# Side-chain replacements in an antibody Fv against a Flavobacteriaceae ATPase

The target is an ATPase from Flavobacteriaceae: MKRKEFSIQINAPKKKVWNVLWNCETYTKWAAPFCEGSKVETSWDEGDTAKFLGPNNNGLLSRIEKNKPHDFIAFKHEAVIENNVVKKDTPEAKEWIGAVENYTLKGNNGNTTLLVETDIPKRYVETFTEVWPKALQRVKELSETA

The starting Fv, numbered sequentially along each chain, is: VH: QVQLLESGAELARPGASVKLSCKASGYSSIFPIDQWVRQRPGQGLEWIGAIYPDPGTARYSQKFKGKATLTADTSSSTASMQLSSLASEDSAVYYCARGSATLAYWGQGTSVTVSS VL: DIQMTQSPSSLSASLGGKVTITCKANQDIEKELAWYQHKPGKGPRLLIYYASNLFSGISSRFSGSGSGRDYSFSISNLEPEDAATYYCLQEYSEPYTFGGGTKLEIK

A model of the two together, with the target as the first chain:
């Protein structure tokens, strides 16, 4: 696994950026470069699980390790989901288990710096290094519109 | 339950192109990686390349750069490989495989025969 | 490119016996090695991944071990269906490379 960081400057306040990140409609739009039809199923409570799913209910099962609304959220991947079944003992699952994905928002005079820190399985490093900037550009565009 | 179904056998002339396809059923991942492997007559297995989920980035063994072009359609779970400028040494069985961590699931193979 | 040296190239063994096949990499591949069974007219079948993990649905008669550059694969209690060609594959670094294969015949 490789730790990567991605950042983007957004001309919108943290609350707006946070809502774009995690509102179901806008999440699906900015996450589309990873997978069309992406969604998140969670209570959003710290300590609860979150399911990051594509349209066929394949994806990642994660734990919300920390949630400070408008400031910071930390996910830790605990399993994969294949055909709506949680898997921990497959080759794919072992690749993802323990990987973190953290979102930090820092405000400055009504603008936001968004920092994403994520552990990427070795096989996906080149691909996700191309995809993350595209996804973050969509977060910026959605946040900067009314 | 997991099946990769490859397209049918191909007979081609030197200099032509062919396009092989591979459709997956029963297995799905949010980030599928489709890979291609060749076996020439009497030879072992050779890795050709892989196509990654987005932006549809393909990576190739150096031997196959310019020979093979990989594409994928995630909505139909179909991967494709185009072989161009065919020569007799391109006659082989071509396999598709799928799996993110390892090549866990394989197609039955597509035979390509190049004859003058 | 990582070179995989697989031994032996062919092997003949009796029903109920045990065979061992080896693969050696020309550099450390950190256990990112898989073992495949290949029969004529069929696609390869994954047996072992990450050097020693048995794939789902595969008999425990198959086993793998190793680390660094040196890896071994064994089949115990040989059955007629084990007649096939076996390959290792390193998945540490692209391009991924197979060993030369081991053709197993059952007497």
């Amino acid at each position: 696994m490789k730790r990567k960081e991605f950042s983007i400057q957004i001309n919108a306040p943290k609350k707006k950026v946070w809502n774009v990140l995690w509102n179901c409609e806008t999440y699906t739009k900015w996450a589309a470069p990873f997978c069309e039809g992406s969604k998140v199923e969670t209570s959003w409570d710290e300590g609860d699980t979150a399911k990051f799913l594509g349209p066929n209910n394949n994806g990642l099962l994660s734990r919300i390790e920390k949630n400070k609304p408008h400031d910071f959220i930390a996910f830790k991947h605990e399993a994969v989901i294949e055909n709506n079944v949680v898997k921990k003992d497959t080759p794919e699952a072992k690749e993802w288990i323990g990987a973190v994905e953290n979102y930090t928002l820092k405000g400055n005079n009504g603008n936001t710096t968004l920092l994403v820190e994520t552990d990427i399985p070795k096989r996906y490093v080149e691909t996700f290094t191309e995809v993350w900037p595209k996804a973050l550009q969509r977060v910026k565009e959605l946040s900067e519109t009314a | 339950q997991v099946q990769l179904l490859e397209s049918g056998a191909e007979l081609a002339r030197p200099g032509a192109s062919v396009k092989l396809s591979c459709k997956a059923s029963g297995y799905s991942s949010i980030f599928p990686i489709d890979q291609w492997v060749r076996q020439r007559p009497g030879q072992g297995l050779e890795w050709i390349g892989a196509i990654y989920p987005d932006p549809g980035t393909a990576r190739y063994s150096q031997k196959f750069k310019g020979k093979a072009t990989l594409t994928a359609d995630t909505s139909s779970s179909t991967a494709s490989m185009q072989l161009s400028s065919l020569a007799s040494e391109d006659s082989a069985v071509y396999y598709c495989a799928r799996g993110s961590a390892t090549l866990a699931y394989w197609g039955q193979g597509t035979s390509v025969t190049v004859s003058s | 490119d990582i070179q995989m040296t697989q031994s032996p190239s062919s092997l003949s063994a009796s029903l109920g016996g045990k065979v061992t096949i080896t693969c050696k990499a020309n550099q450390d591949i950190e256990k990112e090695l898989a073992w495949y069974q290949h029969k004529p007219g069929k696609g390869p079948r994954l047996l072992i991944y990450y050097a020693s993990n048995l794939f789902s649905g595969i008999s425990s008669r198959f086993s793998g071990s190793g680390s660094g550059r040196d890896y071994s694969f064994s089949i115990s209690n040989l059955e007629p269906e084990d007649a096939a060609t076996y390959y290792c594959l390193q998945e540490y670094s692209e391009p991924y490379t197979f060993g030369g294969g081991t053709k197993l015949e059952i007497k």

All structures are predicted, and the changes in binding come from a computational assessment of those structures rather than from measurement.

## CDR-H1 and the neighbouring loops

The first design carries VH S28V and is expected to be a much weaker binder than the starting Fv, which serves as the template. VH Ser28, in CDR-H1, hydrogen-bonds to target Asn58. Valine has no hydroxyl to make that bond, and its branched side chain may also constrain the loop. Both explanations are inferences, since the variant cannot be placed reliably on the target. Serine is retained.

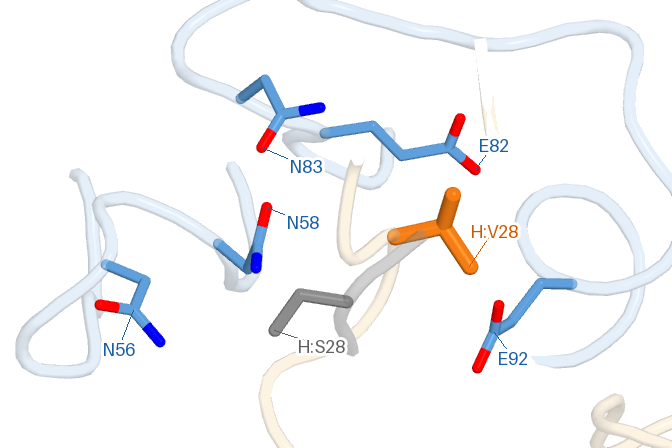
VH S28V near target Asn56, Asn58 and Glu82, with the old side chain in gray, the new one in orange and target residues in blue. These views use one predicted model apiece and draw its polar contacts as dashes; some don't hold up in repeat predictions, and the text doesn't count them.

Combining VH S100F in CDR-H3 with VL S93G in CDR-L3 is predicted to be strongly deleterious. In the template, VH Ser100 hydrogen-bonds to target Glu95, bonds through its backbone to target Arg123 and rests against target Tyr124. VL Ser93 has no persistent contact. Phenylalanine would put a large nonpolar ring beside an acidic group, while glycine could loosen CDR-L3. No dependable binding mode emerges and the two effects cannot be separated. Neither replacement is kept.

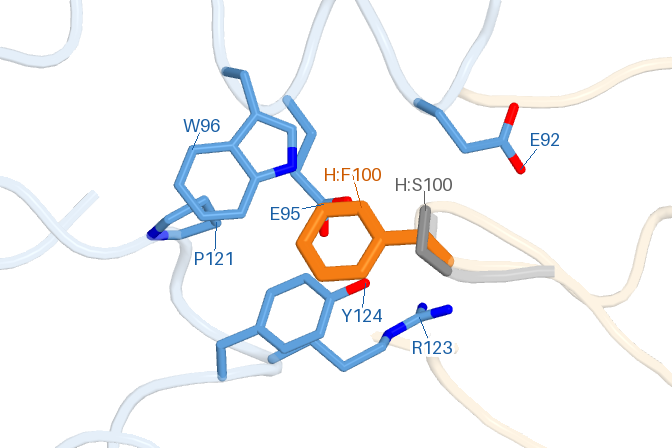
VH S100F, overlaid on the template's pose, with target Glu95, Arg123 and Tyr124.

With VH F31Y and VL E32T together, predicted binding is sharply reduced. VH Phe31 sits among target Phe34, Trp96, Tyr124 and Phe128, and its backbone hydrogen-bonds to that tyrosine. VL Glu32, in CDR-L1, forms a salt bridge with target Lys122. The added hydroxyl may be costly to bury in this aromatic pocket, and threonine cannot supply the negative charge. The variant's placement is uncertain, and either change could be responsible. The template stands.

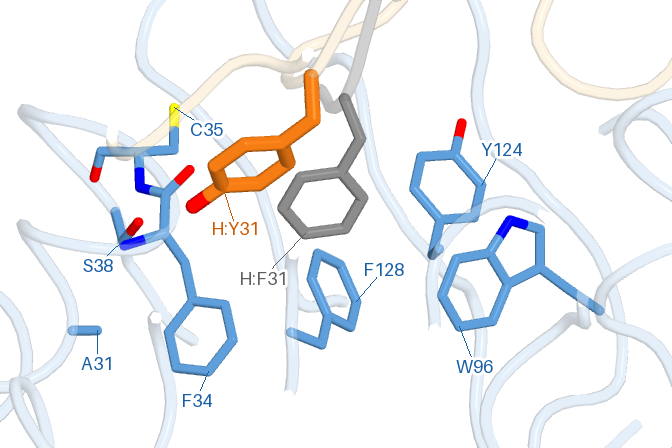
VH F31Y, overlaid on the template's pose, among target Phe34, Trp96, Tyr124 and Phe128.

The single replacement VH I33P scores far below the template. VH Ile33 lies against target Arg123 and Tyr124, offering a nonpolar surface suited to the arginine's aliphatic stem and the tyrosine ring. Proline reaches less far, restricts the backbone and removes an amide hydrogen, so it may disturb both this packing and the shape of CDR-H1. There is no reliable complex to confirm this, and isoleucine stays.

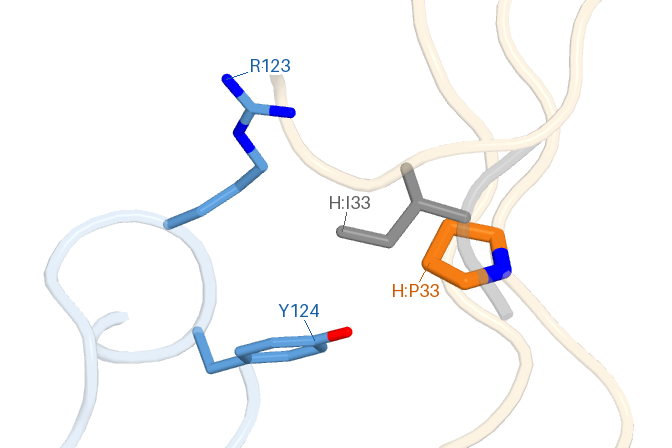
VH I33P, overlaid on the template's pose, beside target Arg123 and Tyr124.

The adjacent replacements VH S29I and VH I30S are predicted to be highly damaging. VH Ser29 only grazes target Asn58, whereas VH Ile30 covers a patch formed by target Cys35, Leu53, Gly54, Asn58 and Gly59. The exchange shifts the hydrophobic side chain along the loop and leaves a small polar residue where the patch was covered. Lost packing is a plausible cause, although the changes are tested only together and the bound orientation is unresolved. Both are discarded.

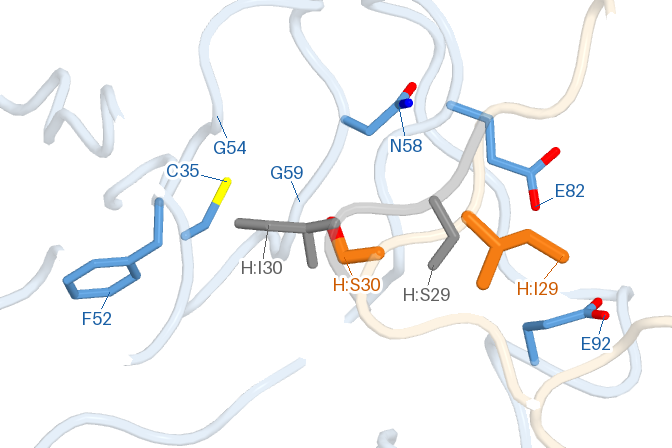
VH S29I and VH I30S with target Cys35, Gly54, Asn58 and Gly59.

A design with VH I33Y is expected to be a far weaker binder. Tyrosine brings a longer, rigid side chain to the place where VH Ile33 meets target Arg123 and Tyr124, and the prediction does not settle on a trustworthy complex. Together with the proline result, this suggests that the position depends on the size and shape of isoleucine, which is kept.

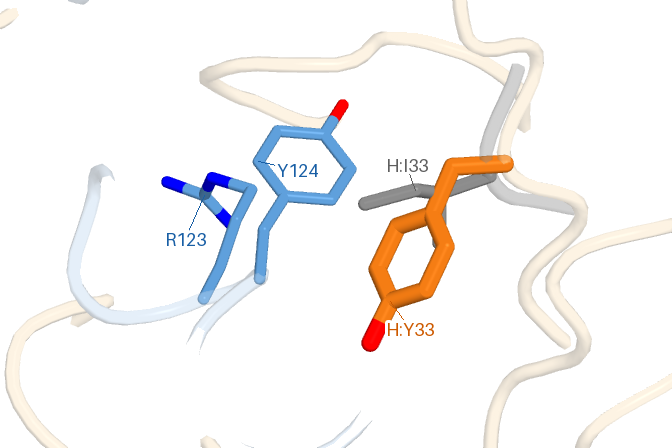
VH I33Y next to target Arg123 and Tyr124.

Pairing VH G26N with VH I30W greatly reduces predicted binding. VH Gly26 makes only marginal contact with target Asn83, but it may allow a backbone turn that is harder for other residues. Tryptophan may be too large for the surface that VH Ile30 occupies near target Cys35 and Gly59. Without a credible bound structure or separate tests, the loss cannot be assigned to either, and the template is unchanged.

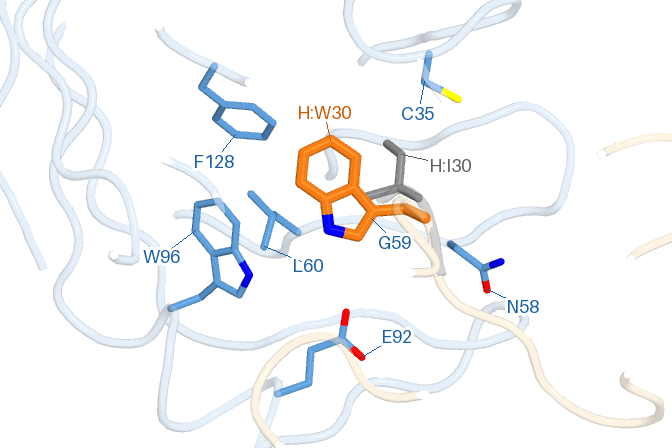
VH I30W near target Cys35, Asn58, Gly59 and Trp96.

## CDR-L2 and the adjoining framework

VL N53Y is predicted to be neutral. VL Asn53, in CDR-L2, scarcely reaches target Lys94. The tyrosine ring lies against that lysine, as aromatic rings often do along its methylene chain, and VL Tyr49 gains contact with it too. Meanwhile, VH Ile30 loses its packing against target Leu53 and Gly54. The added contact at this edge brings no clear net benefit, and the replacement is not carried forward.

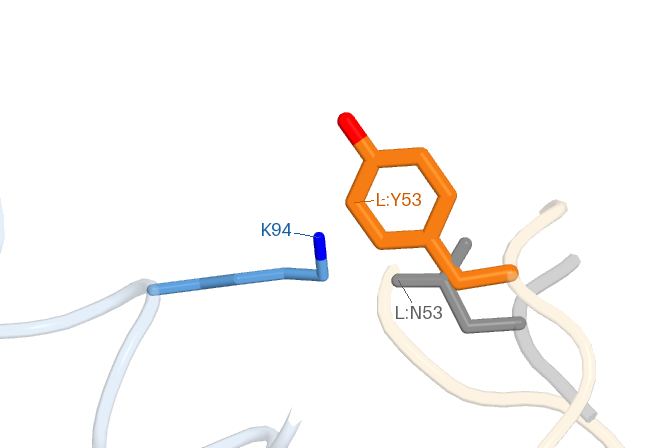
VL N53Y beside target Lys94.

The framework replacement VL Y49K scores far below the template. VL Tyr49 rests on target Pro91, which also contacts VL Phe55, VH Ala101 and VH Thr102. An aromatic face complements a proline ring well, and a flexible, charged lysine probably cannot provide the same surface, though its own contacts cannot be modelled with confidence. Tyrosine remains in the template.

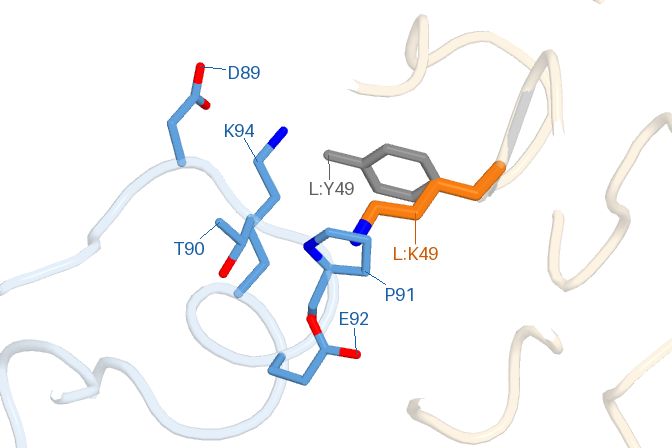
VL Y49K, overlaid on the template's pose, with target Asp89, Thr90, Pro91 and Lys94.

## CDR-H2, CDR-L3 and their surroundings

With VH T57S, predicted binding is improved. VH Thr57, in CDR-H2, only brushes target Glu130, and serine makes no consistent target contact in this design. VH Ile30 also loses contact with target Leu53 and Gly54. These changes do not explain the gain, although removing a methyl group could ease the local loop conformation. This design becomes the template.

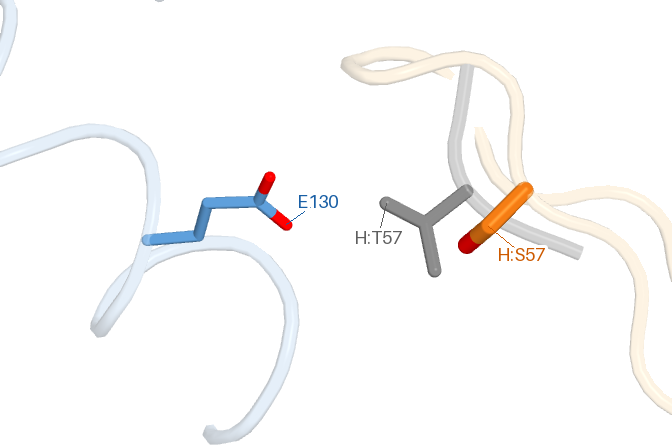
VH T57S near target Glu130.

Adding VH Y52F and VL Y96Q is predicted to be beneficial. In the template, both tyrosines touch target Arg123 and hydrogen-bond to it. VH Phe52 gives up the bond but extends its packing to target Tyr124 and Thr127, while VL Gln96, in CDR-L3, hardly contacts the arginine. VH Pro55 now meets target Thr127, and VH Ile30 regains target Leu53 and Gly54. Lost are a backbone hydrogen bond from VH Gly26 to target Asn83, and the packing of VH Ile33 against target Arg123 and of VH Arg59 against target Glu126.

The smaller side chains may let CDR-H2 settle more closely on the target helix, but neither can be credited alone. Both replacements join VH T57S in the template.

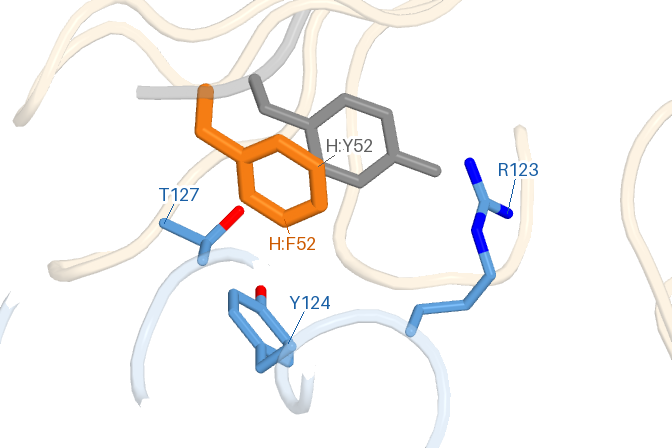
VH Y52F with target Arg123, Tyr124 and Thr127.

VL E94Y is predicted to be severely damaging. In the current template, VL Glu94 of CDR-L3 lies against target Arg123 and forms a salt bridge with it. Tyrosine makes only glancing contact, and the hydrogen bond from VH Gln35 to that arginine also disappears, as does VH Ile30 packing with target Leu53 and Gly54. New contacts from VH Ile33 and the VH Ser100 backbone to target Arg123, and from VH Ala101 to target Pro91, do not compensate. The arginine appears to need its acidic partner, and glutamate is retained.

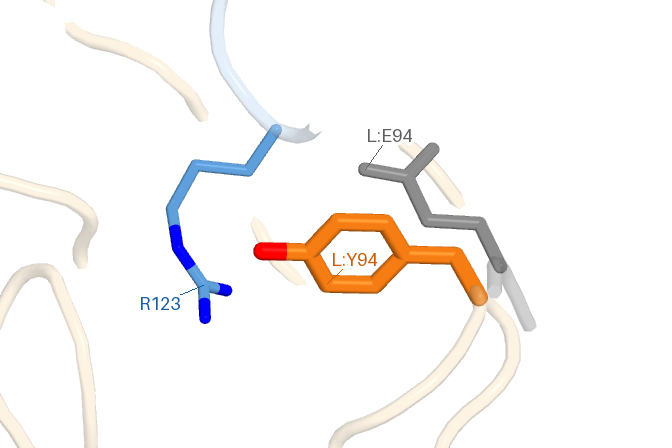
VL E94Y beside target Arg123.

A design combining VH I30F with VL E94Y scores far below the template. VL Tyr94 now hydrogen-bonds to target Arg123, but the salt bridge and the VH Gln35 bond are again missing, and the same contacts appear elsewhere as with VL E94Y alone. VH Phe30 touches target Asn58 and Gly59 while giving up target Cys35, Leu53 and Gly54. VH Ser29 loses a hydrogen bond to target Glu92, and VH Phe52 parts from target Thr127. A neutral hydrogen bond seems a poor substitute for the charge pair. Phenylalanine does not rescue the design, though its own cost is unclear, and neither change is adopted.

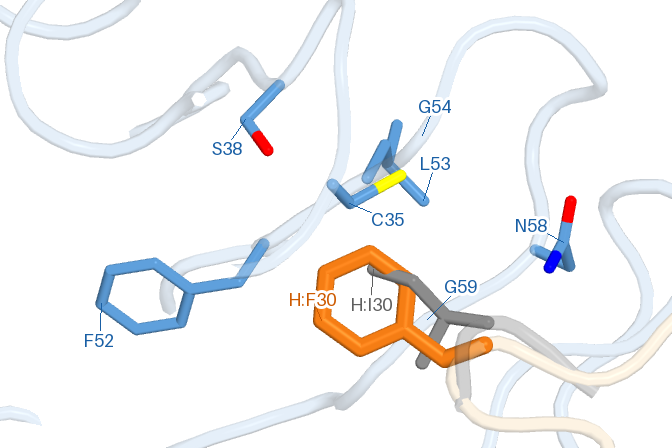
VH I30F with target Cys35, Leu53, Gly54, Asn58 and Gly59.

VH F52S together with VL N53R is expected to give a much weaker binder. Serine removes the ring that spans target Arg123, Tyr124 and Thr127. Arginine brings a positive charge near target Lys94, which VL Asn53 only skims. Lost packing and charge repulsion are both plausible, but no reliable complex is available to distinguish them. The template is kept.

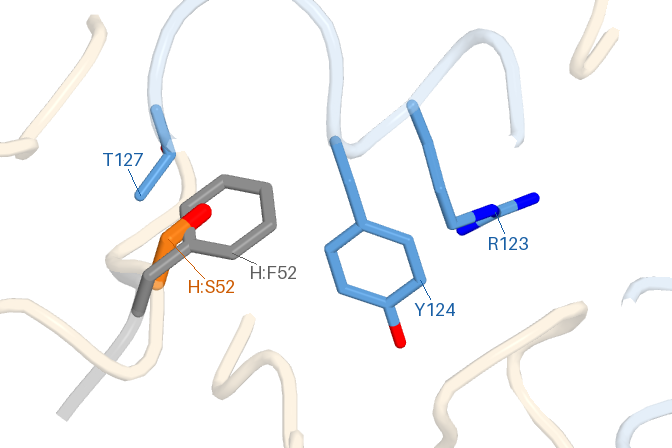
VH F52S near target Arg123, Tyr124 and Thr127.

## The interface as a whole

The best design carries VH T57S, VH Y52F and VL Y96Q, and is expected to be a much stronger binder than the starting Fv. Its interface is predicted with confidence and includes a hydrogen bond from VH Ser57 to target Thr127, which is not seen when that serine is first introduced.

Its sequence is: VH: QVQLLESGAELARPGASVKLSCKASGYSSIFPIDQWVRQRPGQGLEWIGAIFPDPGSARYSQKFKGKATLTADTSSSTASMQLSSLASEDSAVYYCARGSATLAYWGQGTSVTVSS VL: DIQMTQSPSSLSASLGGKVTITCKANQDIEKELAWYQHKPGKGPRLLIYYASNLFSGISSRFSGSGSGRDYSFSISNLEPEDAATYYCLQEYSEPQTFGGGTKLEIK

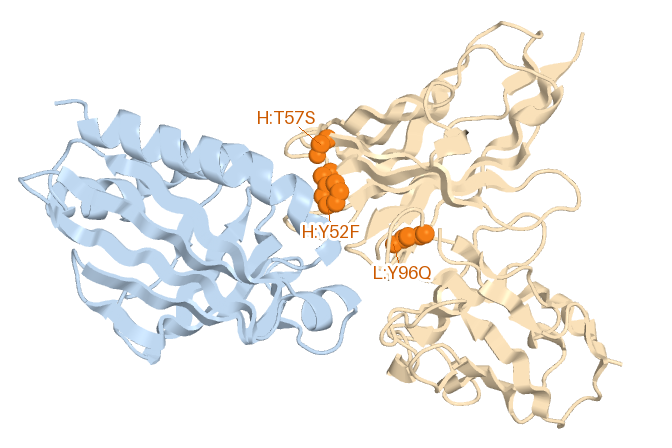
The whole final complex, with the target in pale blue, the Fv in pale orange and the side chains of VH T57S, VH Y52F and VL Y96Q as orange spheres.

The predictions favor closely fitted nonpolar side chains at the centre: VH Ile30 on the patch around target Cys35, VH Phe31 in the aromatic pocket and VH Ile33 against target Tyr124. They also favor VH Phe52 along the target helix bearing Arg123 and Thr127, tested together with VL Gln96, and a small serine at VH 57. Target Pro91 appears to suit an aromatic partner at VL 49.

Around this core, the favored design pairs VL Glu94 with target Arg123, VL Glu32 with target Lys122 and VH Arg59 with target Glu126, and keeps serines at VH 28 and VH 100. The predictions argue most directly against valine at VH 28, proline or tyrosine at VH 33, lysine at VL 49 and tyrosine in place of the acid at VL 94. From paired replacements only, they also discourage resizing VH Ile30, adding a hydroxyl to VH Phe31, enlarging VH Ser100 and removing the ring at VH 52.